Designing a nanobody against a Pantoea DUF3225 protein

The target is a DUF3225 domain-containing protein from an unclassified Pantoea.

Target sequence: MIMNDPKTVREITDIVKAYDKALIENDLDAINAFFLNSEEIVRYGPNENLYGAKAIAAFRAARPAGPKPRSVTAIHVIVTGKDHAIAHTEFFTPDSDKCGRQTQCWSRFPDGWKIIGAHVSYIS

Starting nanobody, numbered sequentially along the chain: QVQLVESGGGLVQAGGSLRLSCAASGRTSEIQVTGWFRQAPGKEREIVGAIRGRDGSTYYADSVRGRVTISRDYAQNTVYLQMNSLKPEDTAVYYCAAAEIDYGPNSRNPHLYDYWGQGTQVTVSS

Predicted structure:
């Protein structure tokens, strides 16, 4: 099994940055397109558990102000083979010194890379 | 924008020591990692080591482990590469690079760095 192929690591890193841009711009169509359209995926947020793509999309639609602005300070990527990756993003918001952490599990599908699981938390 | 300028390269005899400097200017507060790379003729650019801006932790490539030390002077926005026990195979152009995101162990990948210096030649003679 190939581990951390440099070109695949860069590909995932660029996609994670594109996700962050879509999130900051609150581009709901772009954000939702990153998630696999499956009711089997899960996103744990800081204050909510979201089961399935429909629940994730509904959560974002119900939040018209979008997420707080954030500054990404670290992206840690591990790739196994060429089709699976975990990305960890560390970030800060302007009104807190607590580090935010976002983990995304990515898999490659015929129509592109998709998130199949996600978790966001803050250091207490 | 960040600008990086390397200095301290030159000719040194095998077994000798050399200290390279990487002076940073511009929006330096946004730098999260600074790395040293080297490139011998006909070879790919390879990591020598890196230092993280957040906690000052360091990483060194196996080929140089125990022979190099990376340190930082925050007041002068300068990162140093101290090289000891130099060997002819250390002959290369040495580059300083910086990134606005800390990529952890993947910071050994030169494609993830945003800013690059012009390089300084190190030549180790027998």
């Amino acid at each position: 099994m190939i581990m951390n192929d440099p070109k695949t690591v860069r590909e995932i890193t660029d996609i994670v940055k594109a996700y962050d841009k879509a999130l900051i711009e609150n581009d709901l169509d772009a954000i939702n397109a990153f998630f696999l359209n499956s009711e089997e995926i899960v996103r744990y947020g800081p204050n909510e558990n979201l089961y399935g793509a429909k629940a994730i999309a509904a959560f974002r639609a119900a939040r018209p102000a979008g997420p707080k602005p954030r500054s990404v300070t670290a992206i840690h990527v591990i790739v196994t083979g060429k089709d699976h990756a975990i990305a960890h993003t560390e970030f800060f918001t302007p009104d807190s010194d607590k580090c935010g952490r976002q983990t995304q599990c990515w898999s490659r599908f015929p129509d592109g890379w998709k998130i199949i699981g996600a978790h966001v938390s803050y250091i207490s | 924008q960040v600008q990086l300028v390397e200095s301290g390269g030159g000719l040194v005899q095998a077994g000798g020591s050399l200290r390279l400097s990487c002076a940073a200017s511009g929006r330096t507060s946004e730098i999260q990692v600074t790395g040293w790379f080297r490139q011998a003729p006909g070879k790919e650019r390879e990591i020598v080591g890196a230092i993280r801006g957040r906690d000052g932790s360091t990483y060194y490539a196996d080929s140089v482990r125990g022979r190099v030390t990376i340190s930082r002077d925050y007041a002068q926005n300068t990162v140093y590469l101290q090289m000891n026990s130099l060997k002819p195979e250390d002959t290369a152009v040495y580059y300083c690079a910086a990134a606005e995101i800390d990529y952890g162990p993947n910071s050994r990948n030169p494609h993830l760095y945003d800013y690059w210096g012009q390089g300084t030649q190190v030549t180790v003679s027998s």

Every structure and binding outcome here is a prediction from modelled interfaces, not a measurement.

In terms of binding, is swapping the binder's His111 to Tyr an improvement or a regression over the starting sequence?

Prediction: An improvement. In CDR3, His111 rests against Arg10 on a target helix. Tyr keeps that contact, adds a backbone hydrogen bond to it and reaches target Pro6 and Lys7, while binder Asn109 and Leu112 gain packing nearby. The larger ring probably covers this surface more fully. This design becomes the parent sequence, the best so far and the base for further swaps.

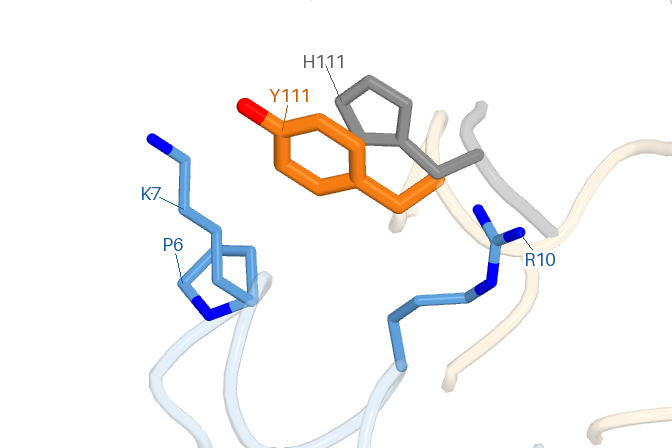
His111 to Tyr beside target Pro6, Lys7 and Arg10, with the old side chain gray, the new one orange and target residues blue. Here and below, any dashes link polar atoms that lie close in one sampled model; some don't hold up in repeat predictions, and the text doesn't count them.

Do Ile101 to Arg and Asp102 to Gly together leave the binder gripping the target better or worse than the parent sequence?

Prediction: Far worse, with no reliable bound arrangement. In CDR3, Ile101 lies against target Val72, Ala74 and Ile75, and Asp102 pairs its backbone with Thr73 and Ile75 of the same strand. Arg may suit that greasy patch poorly, and Gly may loosen the pairing, but their effects cannot be separated.

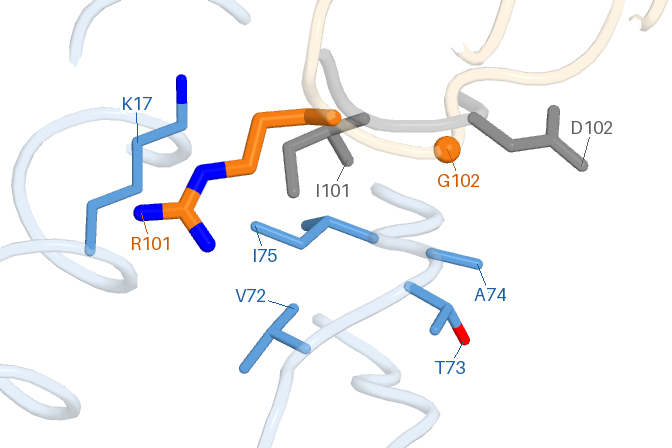
Ile101 to Arg and Asp102 to Gly, laid onto the earlier pose, near target Val72, Thr73, Ala74 and Ile75.

Should the combination of Ser57 to Asn and Asn106 to Tyr be avoided?

Prediction: Yes, binding drops sharply and the model finds no convincing complex. Ser57 in CDR2 has no consistent contact, whereas Asn106 in CDR3 hydrogen-bonds to the backbone of target Val77. A bulky ring at 106 is the likelier culprit, though this pair alone cannot show it.

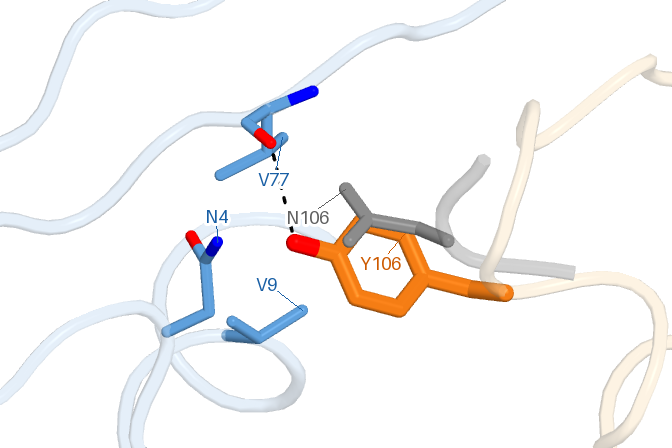
Asn106 to Tyr near target Asn4, Val9 and Val77.

Suppose you might order a design with Arg54 to His and Tyr111 to Ile. Does it bind better or worse than the parent sequence?

Prediction: Worse; binding falls steeply, leaving no trustworthy pose. Arg54 in CDR2 only grazes target Thr73 and Phe92, while Tyr111 covers target Pro6, Lys7 and Arg10. Branched Ile may be a poor substitute for a flat ring, although the swap at 54 could contribute.

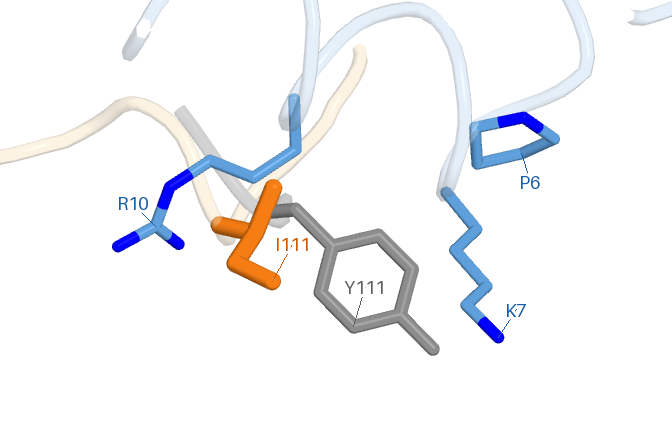
Tyr111 to Ile near target Pro6, Lys7 and Arg10.

Is Asn109 to Ser a step forward or back for binding?

Prediction: Neither; it performs on par. Asn109 in CDR3 touches target Pro6 and hydrogen-bonds to its backbone. Ser does neither, and binder Tyr111 loses some of its contacts. Meanwhile binder Gln32 meets target Thr73, and binder Arg54 forms a salt bridge with target Glu90, perhaps compensating. The parent sequence stays.

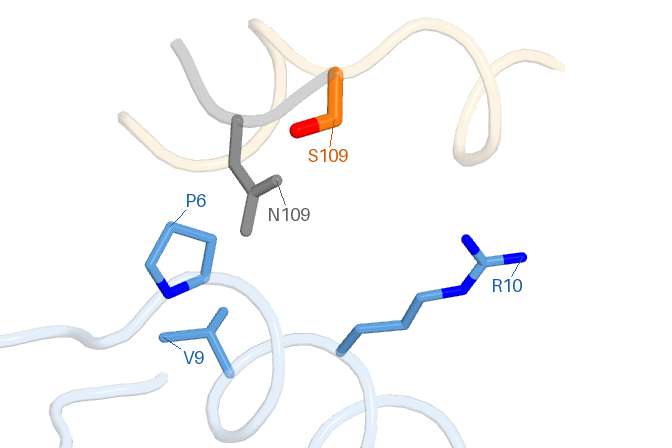
Asn109 to Ser near target Pro6, Val9 and Arg10.

Do Tyr103 to Glu and Asn109 to Lys leave binding stronger or weaker than in the parent sequence?

Prediction: Much weaker, and the binder cannot be placed with confidence. Tyr103 in CDR3 spans the target's helix and strand, packing on Thr13 and Ile75 and hydrogen-bonding to Lys17. Glu might pair with that lysine but lacks the ring's surface. Lys109 also replaces the residue touching target Pro6, so blame remains uncertain.

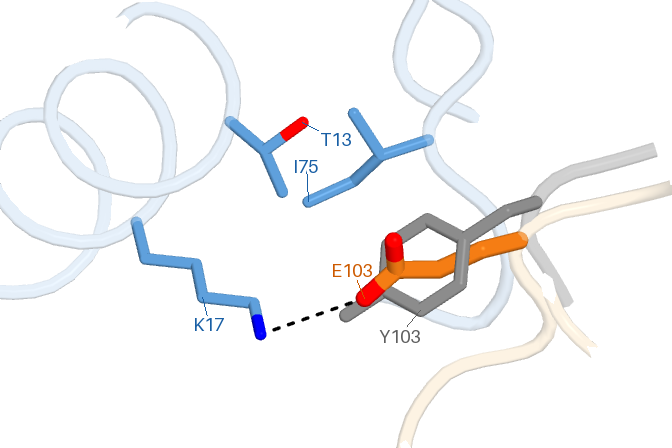
Tyr103 to Glu near target Thr13, Lys17 and Ile75.

Is there reason to avoid Asp102 to Ala combined with Tyr103 to His?

Prediction: Not necessarily; the pair is neutral. Ala102 keeps the backbone bonds to target Thr73 and Ile75 and the packing on Ala74, suggesting that the acid group is dispensable. His103 gives up the tyrosine's contacts but hydrogen-bonds to the backbone of target Ile75, so a smaller ring seems workable here. Neither swap is kept.

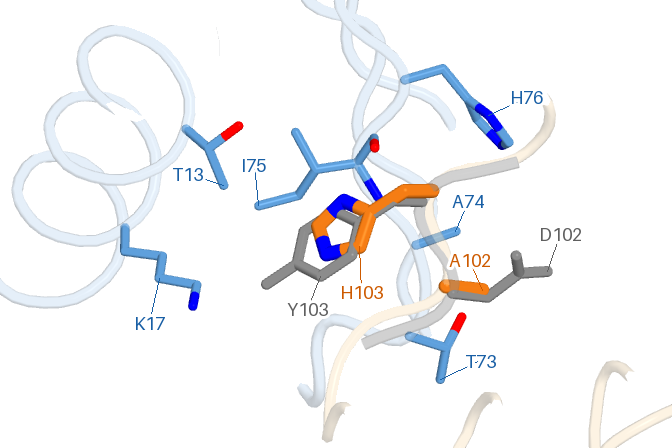
Asp102 to Ala and Tyr103 to His near target Thr13, Lys17, Thr73 and Ile75.

If you ordered the Asn106 to Leu design, should you expect better or worse binding than from the parent sequence?

Prediction: Far worse, with no dependable docking. Leu lacks the amide with which Asn106 can bond to the backbone of target Val77. Together with the earlier Tyr design, this suggests that the spot dislikes bulkier, greasier side chains, whether through crowding or altered loop shape.

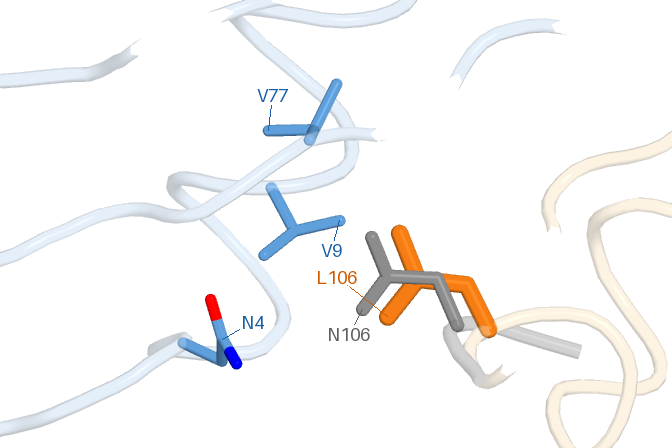
Asn106 to Leu near target Asn4, Val9 and Val77.

For binding, is Asn109 to Thr an improvement or a regression?

Prediction: Neither; it matches the parent sequence, which stays. Like Ser, Thr lets go of target Pro6. Binder Tyr111 slips off target Pro6 and Lys7, while binder Gln32 gains target Thr73. The bond from binder Asn106 to target Val77 also disappears, so its loss alone probably does not explain the Leu result.

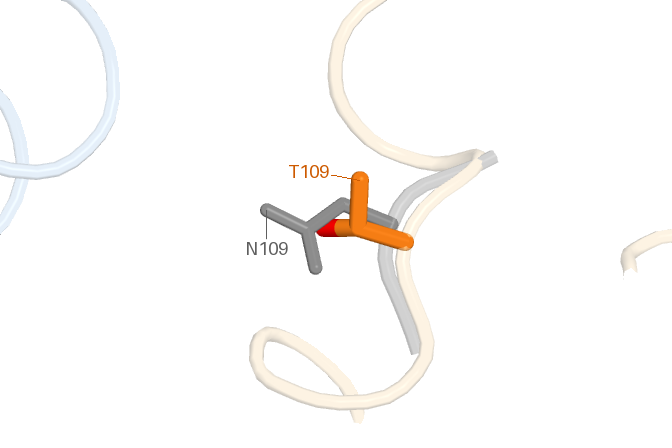
Asn109 to Thr, with the old binder laid onto the new pose and no target residue near enough to draw.

Does Tyr111 to Trp leave the binder holding the target better or worse?

Prediction: Neither; binding looks about equal. Trp keeps target Arg10 and trades Pro6 and Lys7 for Thr13. Binder Asn109 and Leu112 lose contacts, but the Arg54 salt bridge to target Glu90 appears and binder Tyr103 packs on target Lys17. Either large aromatic seems to suit this helix. Tyr stays.

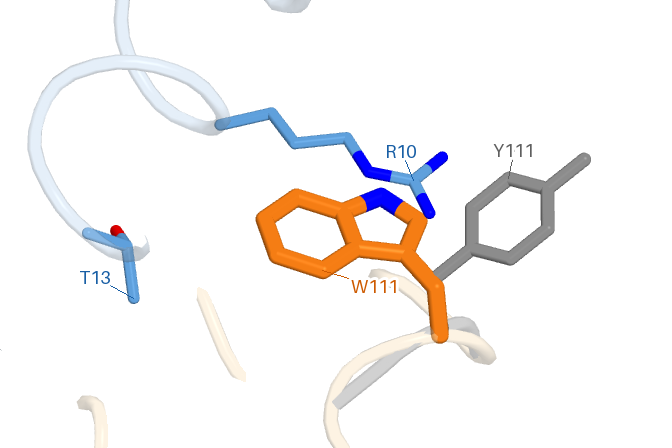
Tyr111 to Trp near target Arg10 and Thr13, with the old binder laid onto the new pose.

Should Tyr103 to Arg be avoided?

Prediction: Yes, binding drops heavily and no credible complex emerges. Arg removes the ring between target Thr13 and Ile75 and brings positive charge toward target Lys17. Since the design with His held up and the one with Glu did not, the site appears to favor a ring over a flexible, charged chain.

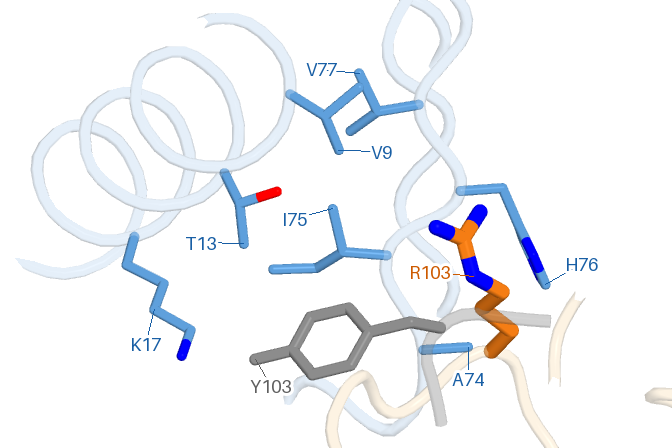
Tyr103 to Arg near target Thr13, Lys17 and Ile75.

You are weighing an order for Asp102 to Thr. Does it bind better or worse than the parent sequence?

Prediction: Much worse; the model settles on no clear pose. Asp102 bonds to target Thr73 and Ile75 through its backbone, which Thr also has, so the contacts offer no direct explanation. Given that Ala was tolerated, branching close to the backbone may crowd the pairing or distort the loop.

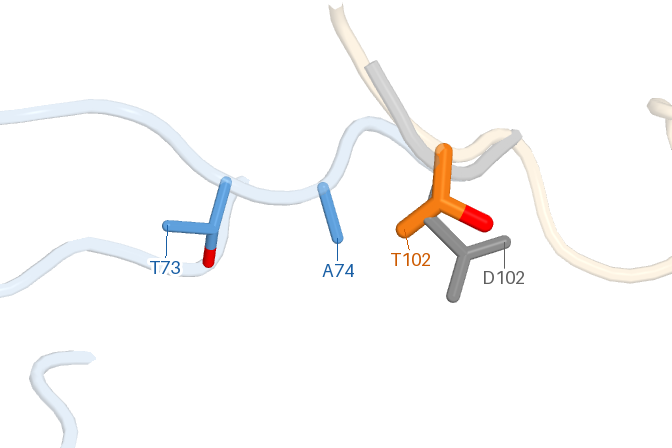
Asp102 to Thr near target Thr73 and Ala74.

Are Pro110 to Asp and Leu112 to Tyr, taken together, a gain or a loss for binding?

Prediction: A gain. Both lie in CDR3, and neither Pro nor Asp at 110 holds the target. Tyr112 keeps the leucine's contact with target Thr13 but not Arg10. Binder Tyr111 now hydrogen-bonds to target Asp14, Gln32 meets target Thr73 and Arg54 pairs with target Glu90, while binder Asn106 and Asn109 lose their hydrogen bonds. The loop may sit more favorably, but neither swap can claim sole credit. Both join the parent sequence.

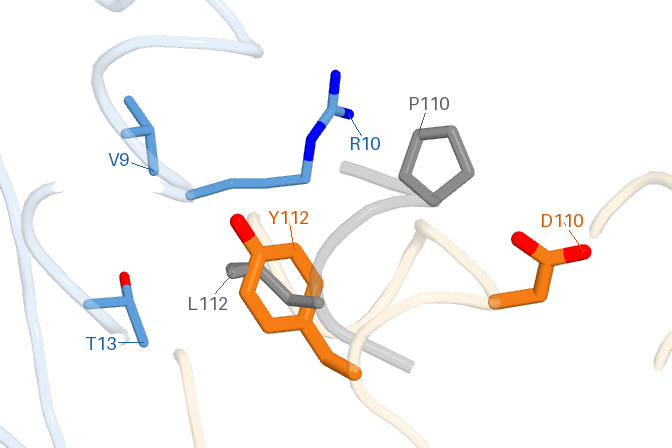
Pro110 to Asp and Leu112 to Tyr near target Val9, Arg10 and Thr13.

Does Glu30 to Arg leave binding better or worse than in this new parent sequence?

Prediction: Neither; it looks about the same. This CDR1 position makes no lasting target contact with either side chain, which probably explains why reversing its charge matters little. The parent sequence is unchanged.

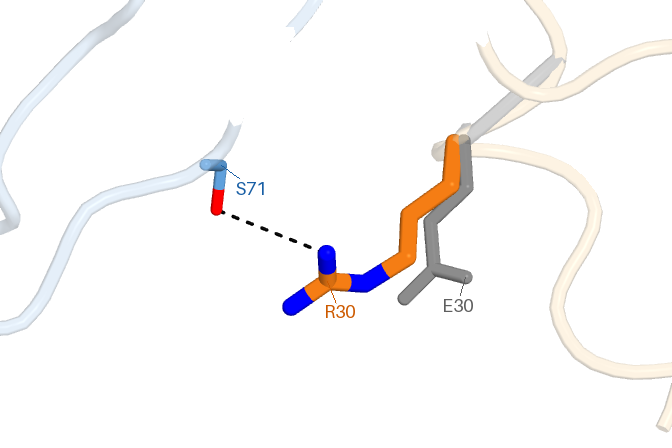
Glu30 to Arg near target Ser71.

Is Asp102 to Thr with Tyr103 to Trp a pairing to avoid?

Prediction: Yes, binding drops a long way, with no well-defined complex. The swaps alter both the backbone partner of the target strand and the ring against target Thr13 and Ile75. Thr102 was already damaging alone in the previous parent sequence, so Trp evidently offers no rescue, though its own effect is unknown.

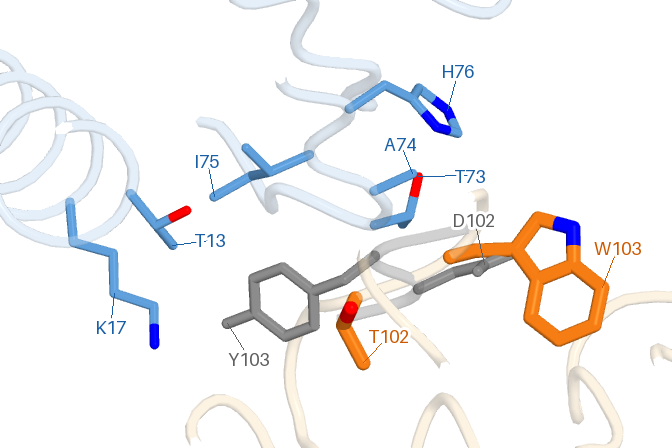
Asp102 to Thr and Tyr103 to Trp near target Thr13, Lys17, Thr73 and Ile75.

Would an order for Ile101 to Leu plus Asn106 to Gly deliver better or worse binding than the parent sequence?

Prediction: Far worse. Leu101 still touches target Val72 and Ile75 but exchanges Ala74 for Thr73. Asn106 only brushes target Val9 and Val77 by now, and Gly makes no steady contact. Binder Tyr103 gains packing on target Lys17, but Tyr111 loses target Asp14 and Tyr112 loses target Thr13. Either a changed fit at 101 or a floppier loop could be responsible.

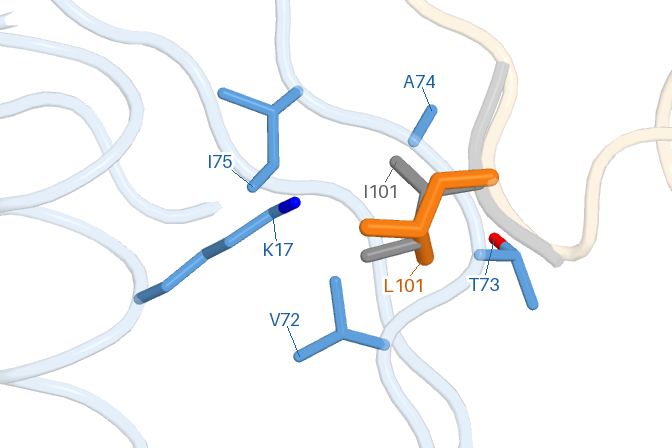
Ile101 to Leu near target Val72, Thr73, Ala74 and Ile75.

On its own, is Ser57 to Asn an improvement or a regression for binding?

Prediction: Neither; it performs on par and is not kept. Ser and Asn both stay clear of the target. Although the parent sequence has since changed, this points to Tyr106 as the cause of the earlier drop with this swap.

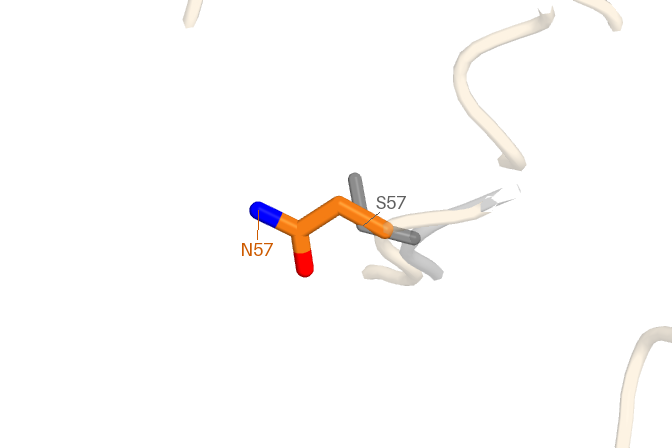
Ser57 to Asn, with no target residue near enough to draw.

Do Glu30 to Arg and Asn109 to Tyr leave the binder binding better or worse than the parent sequence?

Prediction: Better. Arg30 again has no stable contact. Asn109 only skims target Arg10 in the parent sequence, whereas Tyr packs on target Pro6. Binder Tyr103 adds packing on target Lys17, and Tyr111 loses its bond to target Asp14. Because Arg30 alone was neutral, the gain probably comes from Tyr109, as aromatic rings stack well against proline. Both swaps are kept.

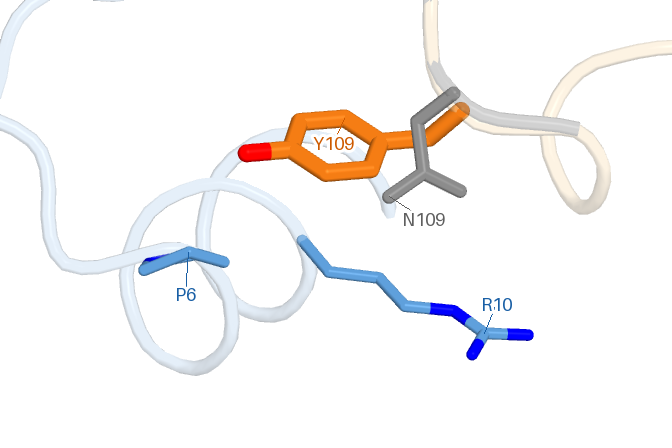
Asn109 to Tyr near target Pro6 and Arg10.

This design is the best overall, predicted to bind far better than the start and with a confidently modelled interface. It carries Glu30 to Arg, Asn109 to Tyr, Pro110 to Asp, His111 to Tyr and Leu112 to Tyr.

Final sequence: QVQLVESGGGLVQAGGSLRLSCAASGRTSRIQVTGWFRQAPGKEREIVGAIRGRDGSTYYADSVRGRVTISRDYAQNTVYLQMNSLKPEDTAVYYCAAAEIDYGPNSRYDYYYDYWGQGTQVTVSS

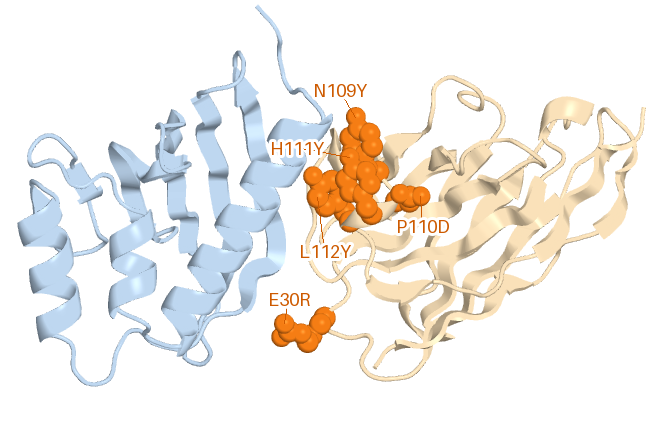
The final complex, with the target pale blue, the binder pale orange and side chains that differ from the start as orange spheres.

The predictions favor a CDR3 that holds a target strand and the neighboring helix together. On the strand, they favor keeping binder Ile101 against target Val72, Ala74 and Ile75, with Asp or possibly Ala at 102 pairing its backbone with target Thr73 and Ile75. Binder position 103 wants a ring, with Tyr linking target Ile75 to Thr13 and Lys17. Along the helix, aromatics are favored: binder Tyr109 on target Pro6, Tyr111 on target Arg10, where Trp also serves, and Tyr112 on target Thr13.

The predictions argue against Thr at binder position 102, Arg at 103 and Leu at 106, where Asn is the safest choice despite its slight contact. Arg or Leu at 101, Gly at 102, Glu at 103, Tyr or Gly at 106 and Ile at 111 are suspect, but appear only in paired swaps. Binder positions 30 and 57 seem to matter little, so the room for predicted gains lies mainly in covering the target helix while leaving the strand pairing intact.